Interviewer: A tryptophan, with a glycine just before it and another two places after, stands out at this helical site on FliS, a flagellar secretion chaperone from Gammaproteobacteria. Here is the target: MLDFAQGYQAYQHTSVNVKASGADIHSLVLMLFEGFLDELARVEGHIQAKRFDKKAAGVEKLLKILGGLDASLDQEKGGEVALNMHNLYQHCGHSILRASMKNNIAELEHVREVMTNLQEGWQGLLNKA

The binder is a nanobody, numbered sequentially along its chain, and it starts as: EVQLVESGGGLVQAGGSLRLSCAASGSILLHINMRWYRQAPGKQRELVASIFLLGRTKYVDSVKGRFTISRDNAENTLYLQMNSLKPEDTAVYYCWDLVFNGGVRSYWGQGTQVTVSS

Co-folded model of the target and the binder:
């Protein structure tokens, strides 16, 4: 089974052939949110089952997915909202690292709330297209 | 810290309209999700409508087509336009906001009473 970072890279290569349209980019971003939330659930399970080697691997995947989401921001045209979104993704990354250090799933549930809300909001852009 | 203040409630005849406002103040970088909730006497608080960071809206089925949630980012104000009001809409209406301001936290307003007479 491919981890999400590898699946994202394969999907990006396919998208090069389709041309970057708003619908293609929005679909990629939604896939990243879904993969993030799936991996977050796995990391929570690893912490609870004390599978710390798998937790560490999962945390690395979460940070890579956040990096992909951050890279999707249009900093030149997005203005203050894009900057604030960048900082929000950094906040989530720091929260994940702190949760991993403390093996504390409560902080991961906070990140889940944020990312679920962002995912739902992003679906609105796709539906408008 | 963030403070939410609702206004615009009152007494209205069935079939009438009201517009609720929720003024947000404080240090706010993003409104990740803003919502209206309501609580009728003897009932639990229920979600009425939600508006997300990028403008997507969602509504509970009982208010679809009658209520419209909107937001004015320049004034940091959330609105609920309530049309075709029914006695069943009688409740205290609460504003809720999931805010990013360097950290993430949710806030509640104190509520505004809406009473719909038959």
């Amino acid at each position: 089974m491919l981890d999400f970072a590898q699946g994202y890279q394969a999907y990006q290569h396919t998208s090069v052939n389709v041309k970057a349209s708003g619908a293609d980019i929005h679909s990629l971003v939604l896939m990243l949110f879904e993969g993030f939330l799936d991996e977050l659930a796995r990391v929570e399970g690893h912490i609870q089952a004390k599978r710390f080697d798998k937790k560490a691997a999962g945390v690395e995947k979460l940070l890579k997915i956040l990096g992909g989401l951050d890279a999707s921001l249009d900093q030149e045209k997005g203005g203050e909202v894009a900057l604030n979104m960048h900082n929000l993704y950094q906040h989530c990354g720091h929260s994940i690292l702190r949760a991993s250090m403390k093996n504390n799933i409560a902080e991961l549930e906070h990140v889940r709330e944020v990312m679920t809300n962002l995912q739902e909001g992003w679906q609105g852009l796709l539906n408008k297209a | 810290e963030v403070q939410l203040v609702e206004s615009g409630g009152g007494l209205v005849q069935a079939g009438g309209s009201l517009r609720l406002s929720c003024a947000a103040s404080g240090s706010i970088l993003l409104h990740i999700n803003m919502r209206w909730y309501r609580q009728a006497p003897g009932k639990q608080r229920e979600l009425v409508a939600s508006i997300f960071l990028l403008g997507r809206t969602k509504y509970v089925d009982s208010v679809k087509g009658r209520f419209t949630i909107s937001r004015d980012n320049a004034e940091n104000t959330l609105y609920l336009q309530m049309n075709s009001l029914k006695p069943e809409d009688t409740a205290v209406y609460y504003c809720w906001d999931l805010v990013f301001n360097g950290g993430v936290r949710s806030y509640w307003g104190q509520g505004t009473q809406v009473t719909v007479s038959s």

How does it meet that tryptophan, Trp122?

Designer: Through Leu54 in its CDR2 loop, while CDR1 and CDR3 lie along nearby helical surface. All structures and binding effects here are model predictions, and experiments might show otherwise. Each round compares one swap with the parent sequence, the best design so far.

Interviewer: If Phe52→Tyr were built, would it beat the parent sequence?

Designer: Probably not; they are predicted to be even. In CDR2, Phe52 rests against the target's Asn117, Glu120 and Gly121. Tyrosine keeps those contacts and adds a hydrogen bond to Glu120, which may only repay the cost of taking those groups out of water. Phenylalanine stays.

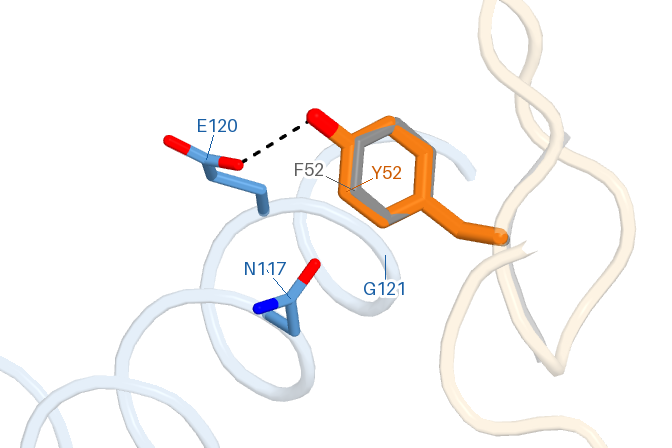
Phe52→Tyr, with the old side chain gray, the new one orange, and the target's Asn117, Glu120 and Gly121 blue. Only one of the repeated predictions is pictured each time, with dashes for its possible hydrogen bonds; a bond that most other predictions lack is treated as absent in the text.

Interviewer: Does Leu30→Gln make the binder stick better?

Designer: No, predicted binding is far worse. Leu30, in CDR1, nestles against the target's Asn84, Met85 and Leu88, whereas the glutamine variant has no reliable placement. A polar amide probably suits that largely greasy patch poorly.

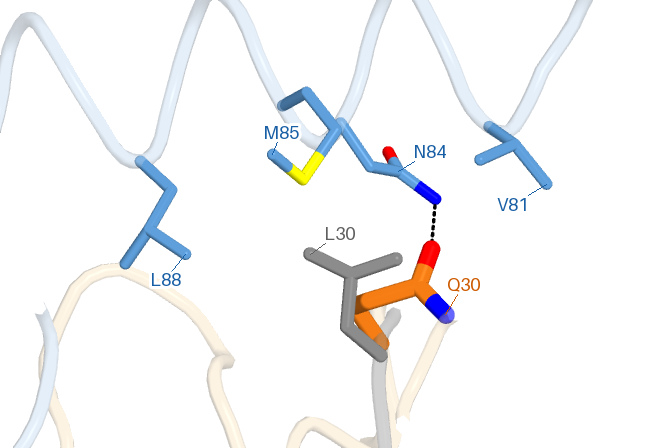
Leu30→Gln beside the target's Val81, Asn84, Met85 and Leu88.

Interviewer: Is the interaction likely to be reinforced by Leu29→Phe?

Designer: No, it is predicted to be badly undermined. Leu29, also in CDR1, touches the target's Asn84 and hydrogen-bonds to it through the binder's backbone. With phenylalanine, the binding arrangement becomes uncertain. A rigid ring may be hard to accommodate there.

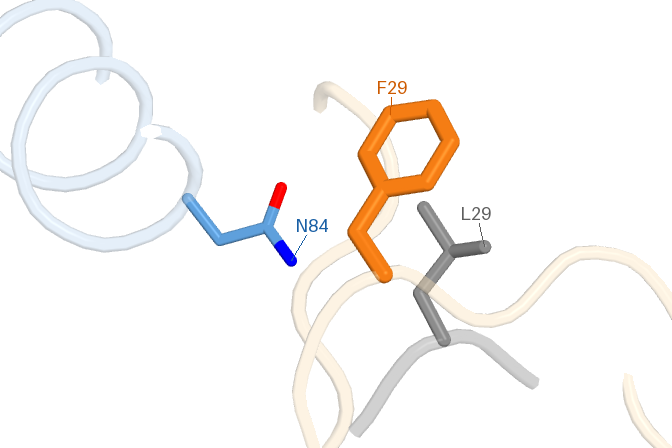
Leu29→Phe near the target's Asn84.

Interviewer: Would Leu29→Asp cost the binder its grip?

Designer: No, its modelled grip stays about the same. Aspartate keeps both the backbone hydrogen bond and the contact with the target's Asn84, so this position apparently needn't be hydrophobic. With nothing gained, the parent sequence stands.

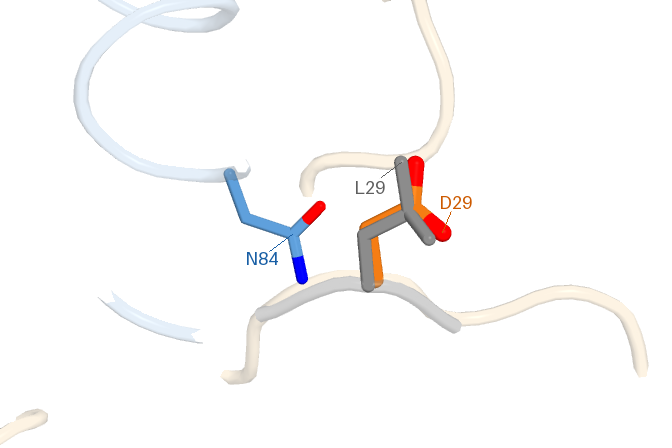
Leu29→Asp near the target's Asn84.

Interviewer: A colleague thinks Leu98→Glu binds more poorly than the parent sequence. Is that true?

Designer: The prediction agrees, by a wide margin. Leu98, in CDR3, lies against the target's Glu113 and Asn117, and the glutamate variant yields no trustworthy complex. Losing leucine's fit while bringing a negative charge near Glu113 is a plausible cause.

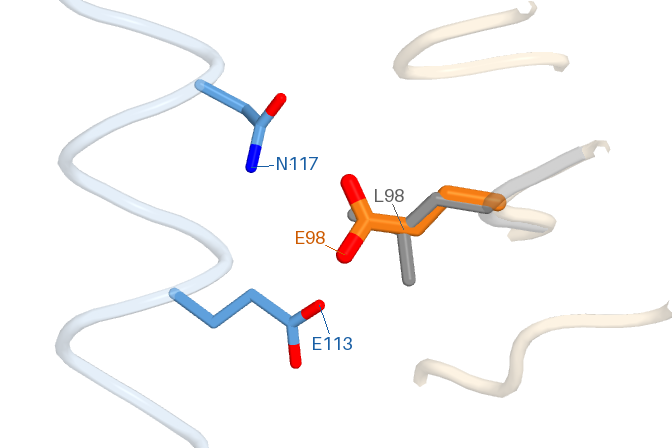
Leu98→Glu, with the variant laid onto the earlier design's pose, beside the target's Glu113 and Asn117.

Interviewer: Supposing Leu29→Gln were made, would it outdo the parent sequence?

Designer: Most likely, yes, and the predicted gain is large. Glutamine touches the target's Asn84 and keeps the backbone hydrogen bond, just as leucine and aspartate do, so the contacts don't explain it. A flexible, neutral amide may simply suit this polar spot. Gln29 joins the parent sequence.

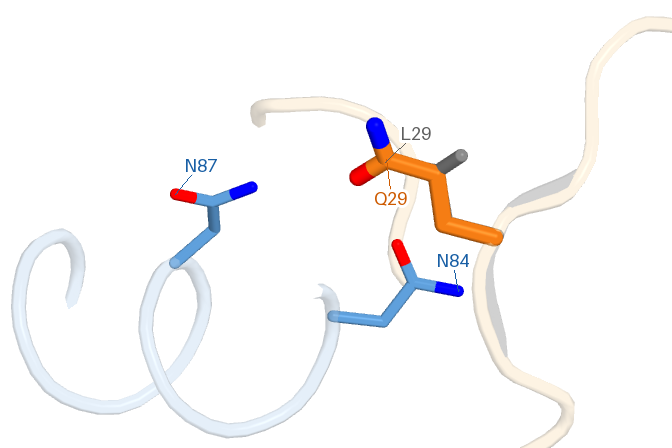
Leu29→Gln near the target's Asn84 and Asn87.

Interviewer: Does Phe52→His improve the binder's hold?

Designer: No, it makes computed binding much worse. Phenylalanine's seat on the target's Asn117, Glu120 and Gly121 gives way to an uncertain pose. Since tyrosine is tolerated, I infer that the exposed helix surface at Gly121 favors a benzene-type ring over histidine's smaller, more polar one.

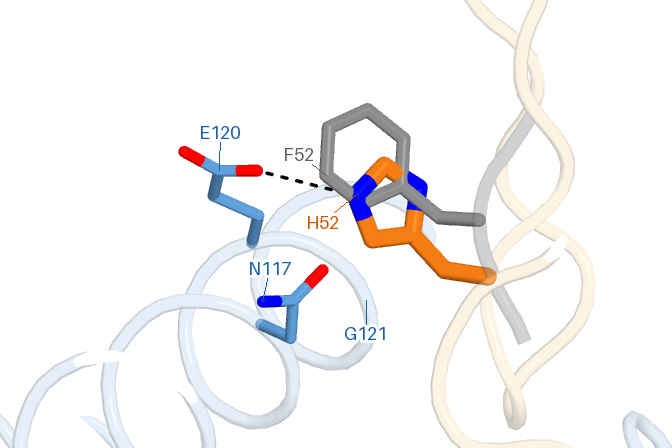
Phe52→His beside the target's Asn117, Glu120 and Gly121.

Interviewer: Is Phe100→Ile likely to strengthen the interaction?

Designer: No, it is expected to weaken it greatly. Phe100, in CDR3, spreads across the target's Asn87, Leu88 and His91, while the isoleucine variant cannot be placed with confidence. Isoleucine is hydrophobic too, so the ring's reach and flat face probably matter.

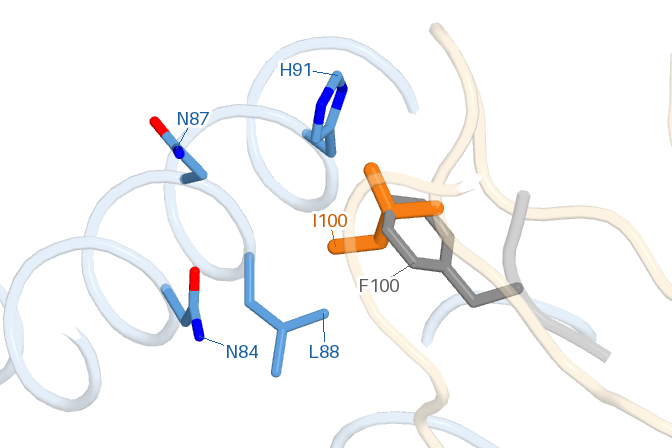
Phe100→Ile among the target's Asn84, Asn87, Leu88 and His91.

Interviewer: With Leu98→Ile, would the grip loosen?

Designer: Yes, the predicted grip loosens. Leucine lies against the target's Glu113 and Asn117, but isoleucine only grazes Glu113. The two are the same size, which suggests that branching nearer the backbone puts the bulk where it meets the helix less well.

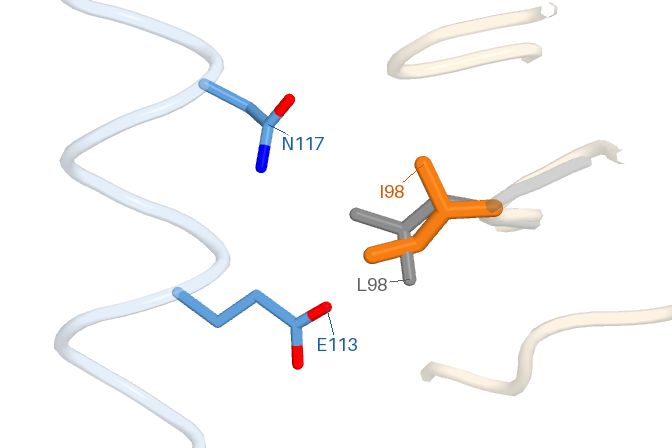
Leu98→Ile beside the target's Glu113 and Asn117.

Interviewer: Is my colleague right that Leu53→Ile binds more weakly than the parent sequence?

Designer: Yes, according to the prediction. Leu53, in CDR2, sits against the target's Met85, whereas isoleucine just brushes Met85 and Leu118. It seems to trade a snug hydrophobic contact for glancing ones, so leucine stays.

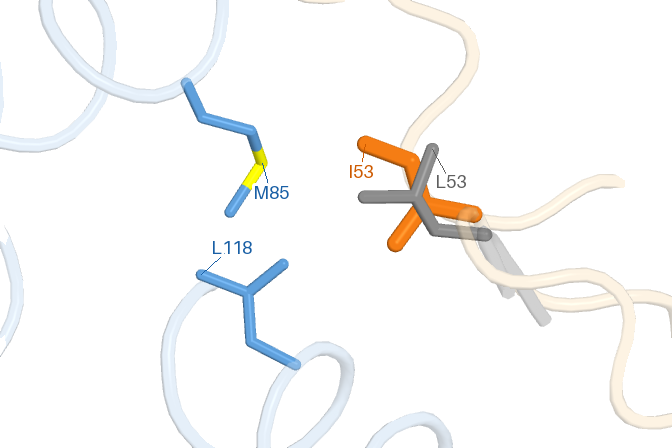
Leu53→Ile near the target's Met85 and Leu118.

Interviewer: Would a Leu54→Trp variant beat the parent sequence?

Designer: Most likely, yes; it is predicted to bind better. Leucine touches the target's Trp122 and Leu125. Tryptophan keeps both and also reaches Met85, Leu118 and Gly121, apparently filling a hydrophobic hollow that leucine only partly occupies. Trp54 is carried forward.

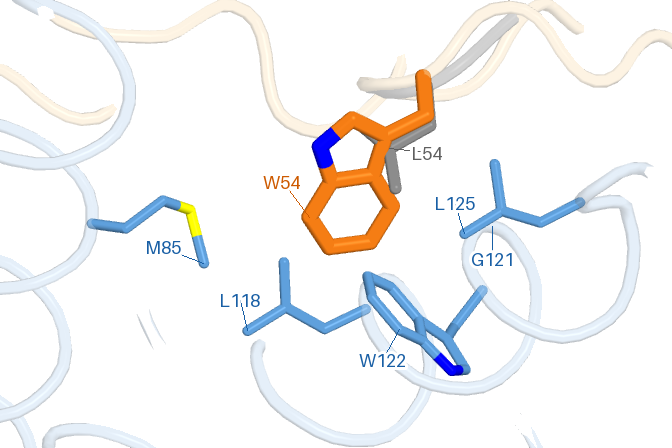
Leu54→Trp among the target's Met85, Leu118, Gly121, Trp122 and Leu125.

Interviewer: Does Leu98→Val help the binder stick?

Designer: No, modelled binding is far worse. In the current parent sequence, Leu98 leans on the target's Glu113, and with valine no dependable pose emerges. Valine branches early like isoleucine and is shorter still. Taken with the glutamate result, that suggests a need for leucine's nonpolar reach and shape.

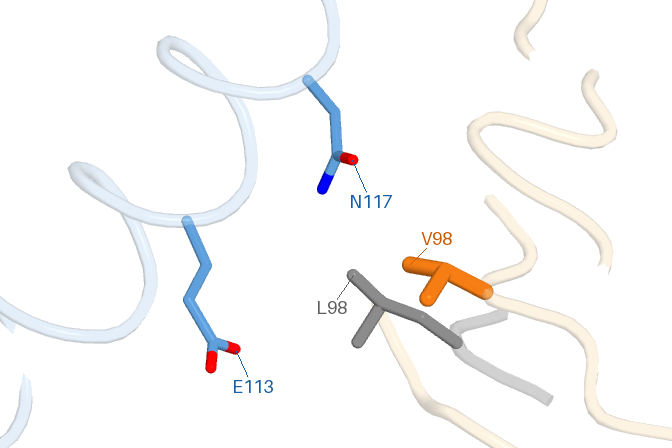
Leu98→Val beside the target's Glu113 and Asn117.

Interviewer: Is Arg56→Ser likely to reinforce the interaction?

Designer: Yes, it is predicted to. Arg56, in CDR2, hydrogen-bonds to the backbone of the target's Glu120 and touches Gly124. Serine bonds to the backbone of Gly121 instead and touches Gly124 and Leu125. Elsewhere, the binder's Trp54 gains the target's Tyr8, Tyr11 and Phe33, while the binder's Ile32 loses the target's Asn117. The smaller side chain may let the loop settle closer to this glycine-bearing helix. Ser56 enters the parent sequence.

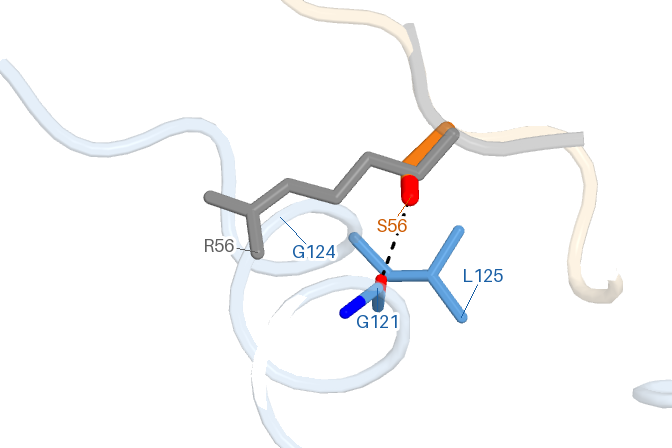
Arg56→Ser, with the old binder laid onto the new pose, beside the target's Gly121, Gly124 and Leu125.

Interviewer: If Gly55→Trp were made, would the binder lose grip?

Designer: Yes, a great deal in the prediction. Gly55, in CDR2, forms a backbone-to-backbone hydrogen bond with the target's Phe4. Tryptophan makes no lasting contact with the target, and the neighboring Trp54 loses the target's Tyr11. The turn probably depends on glycine's small size or backbone freedom.

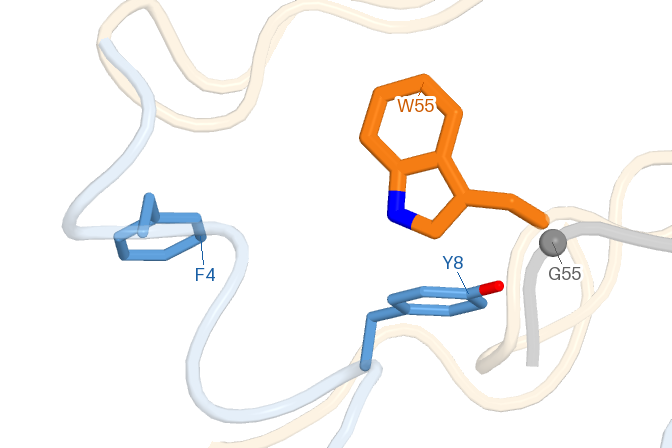
Gly55→Trp near the target's Phe4 and Tyr8.

Interviewer: My colleague expects Asn33→Leu to bind more poorly than the parent sequence. Does it?

Designer: Yes, much more poorly as computed. Asn33, in CDR1, touches and hydrogen-bonds to the target's Asn117. Leucine, though similar in size, cannot make that bond and hardly reaches it. The binder's Leu98 also loses Asn117, and its Trp54 loses the target's Tyr8, so the amide pairing may help align the wider interface.

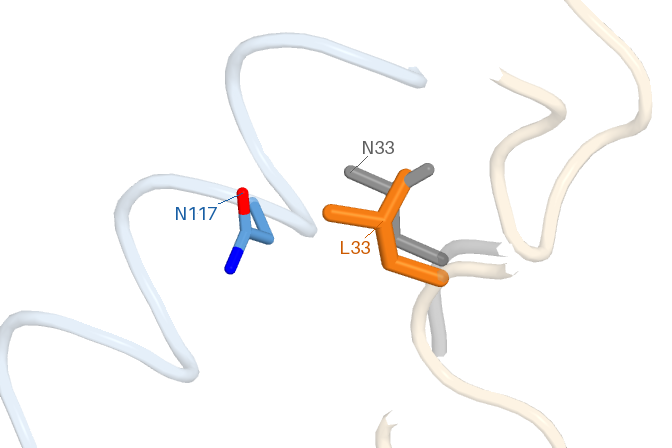
Asn33→Leu beside the target's Asn117.

Interviewer: Which design comes out best overall?

Designer: The one carrying Leu29→Gln, Leu54→Trp and Arg56→Ser. It has a confidently modelled interface and is predicted to bind far better than the start. Its sequence is: EVQLVESGGGLVQAGGSLRLSCAASGSIQLHINMRWYRQAPGKQRELVASIFLWGSTKYVDSVKGRFTISRDNAENTLYLQMNSLKPEDTAVYYCWDLVFNGGVRSYWGQGTQVTVSS

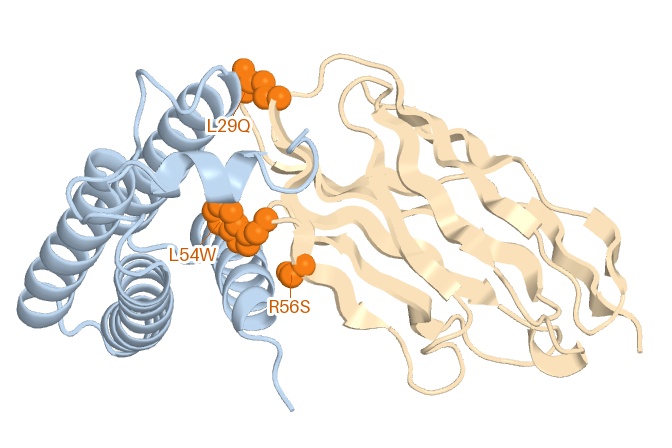
The whole final complex, with the target pale blue, the binder pale orange, and the side chains that differ from the start as orange spheres.

Interviewer: What does this target want from a binder?

Designer: The predictions favor a large aromatic at binder position 54. Tryptophan there fills the hollow around the target's Met85, Leu118 and Trp122, reaches Tyr8, Tyr11 and Phe33, and hydrogen-bonds to the backbone of Leu118. Next to it they favor small residues, Gly55 and Ser56, which bond to the target's backbone.

Elsewhere on the binder, they favor leucines at 30, 53 and 98, phenylalanine or tyrosine at 52 over the target's Gly121, and phenylalanine at 100 against its Leu88 and His91. The target's asparagines pair best with amides, Gln29 at Asn84 and Asn33 at Asn117, though glutamine's advantage is unexplained. The binder's Lys58 also forms a salt bridge with the target's Glu120, but no round tests it.

The predictions disfavor bulky rings at binder positions 29 and 55, glutamine at 30, histidine at 52, leucine at 33 and negative charge at 98. They also go against isoleucine at 53, 98 or 100 and valine at 98, where being hydrophobic seems not to be enough without a matching shape.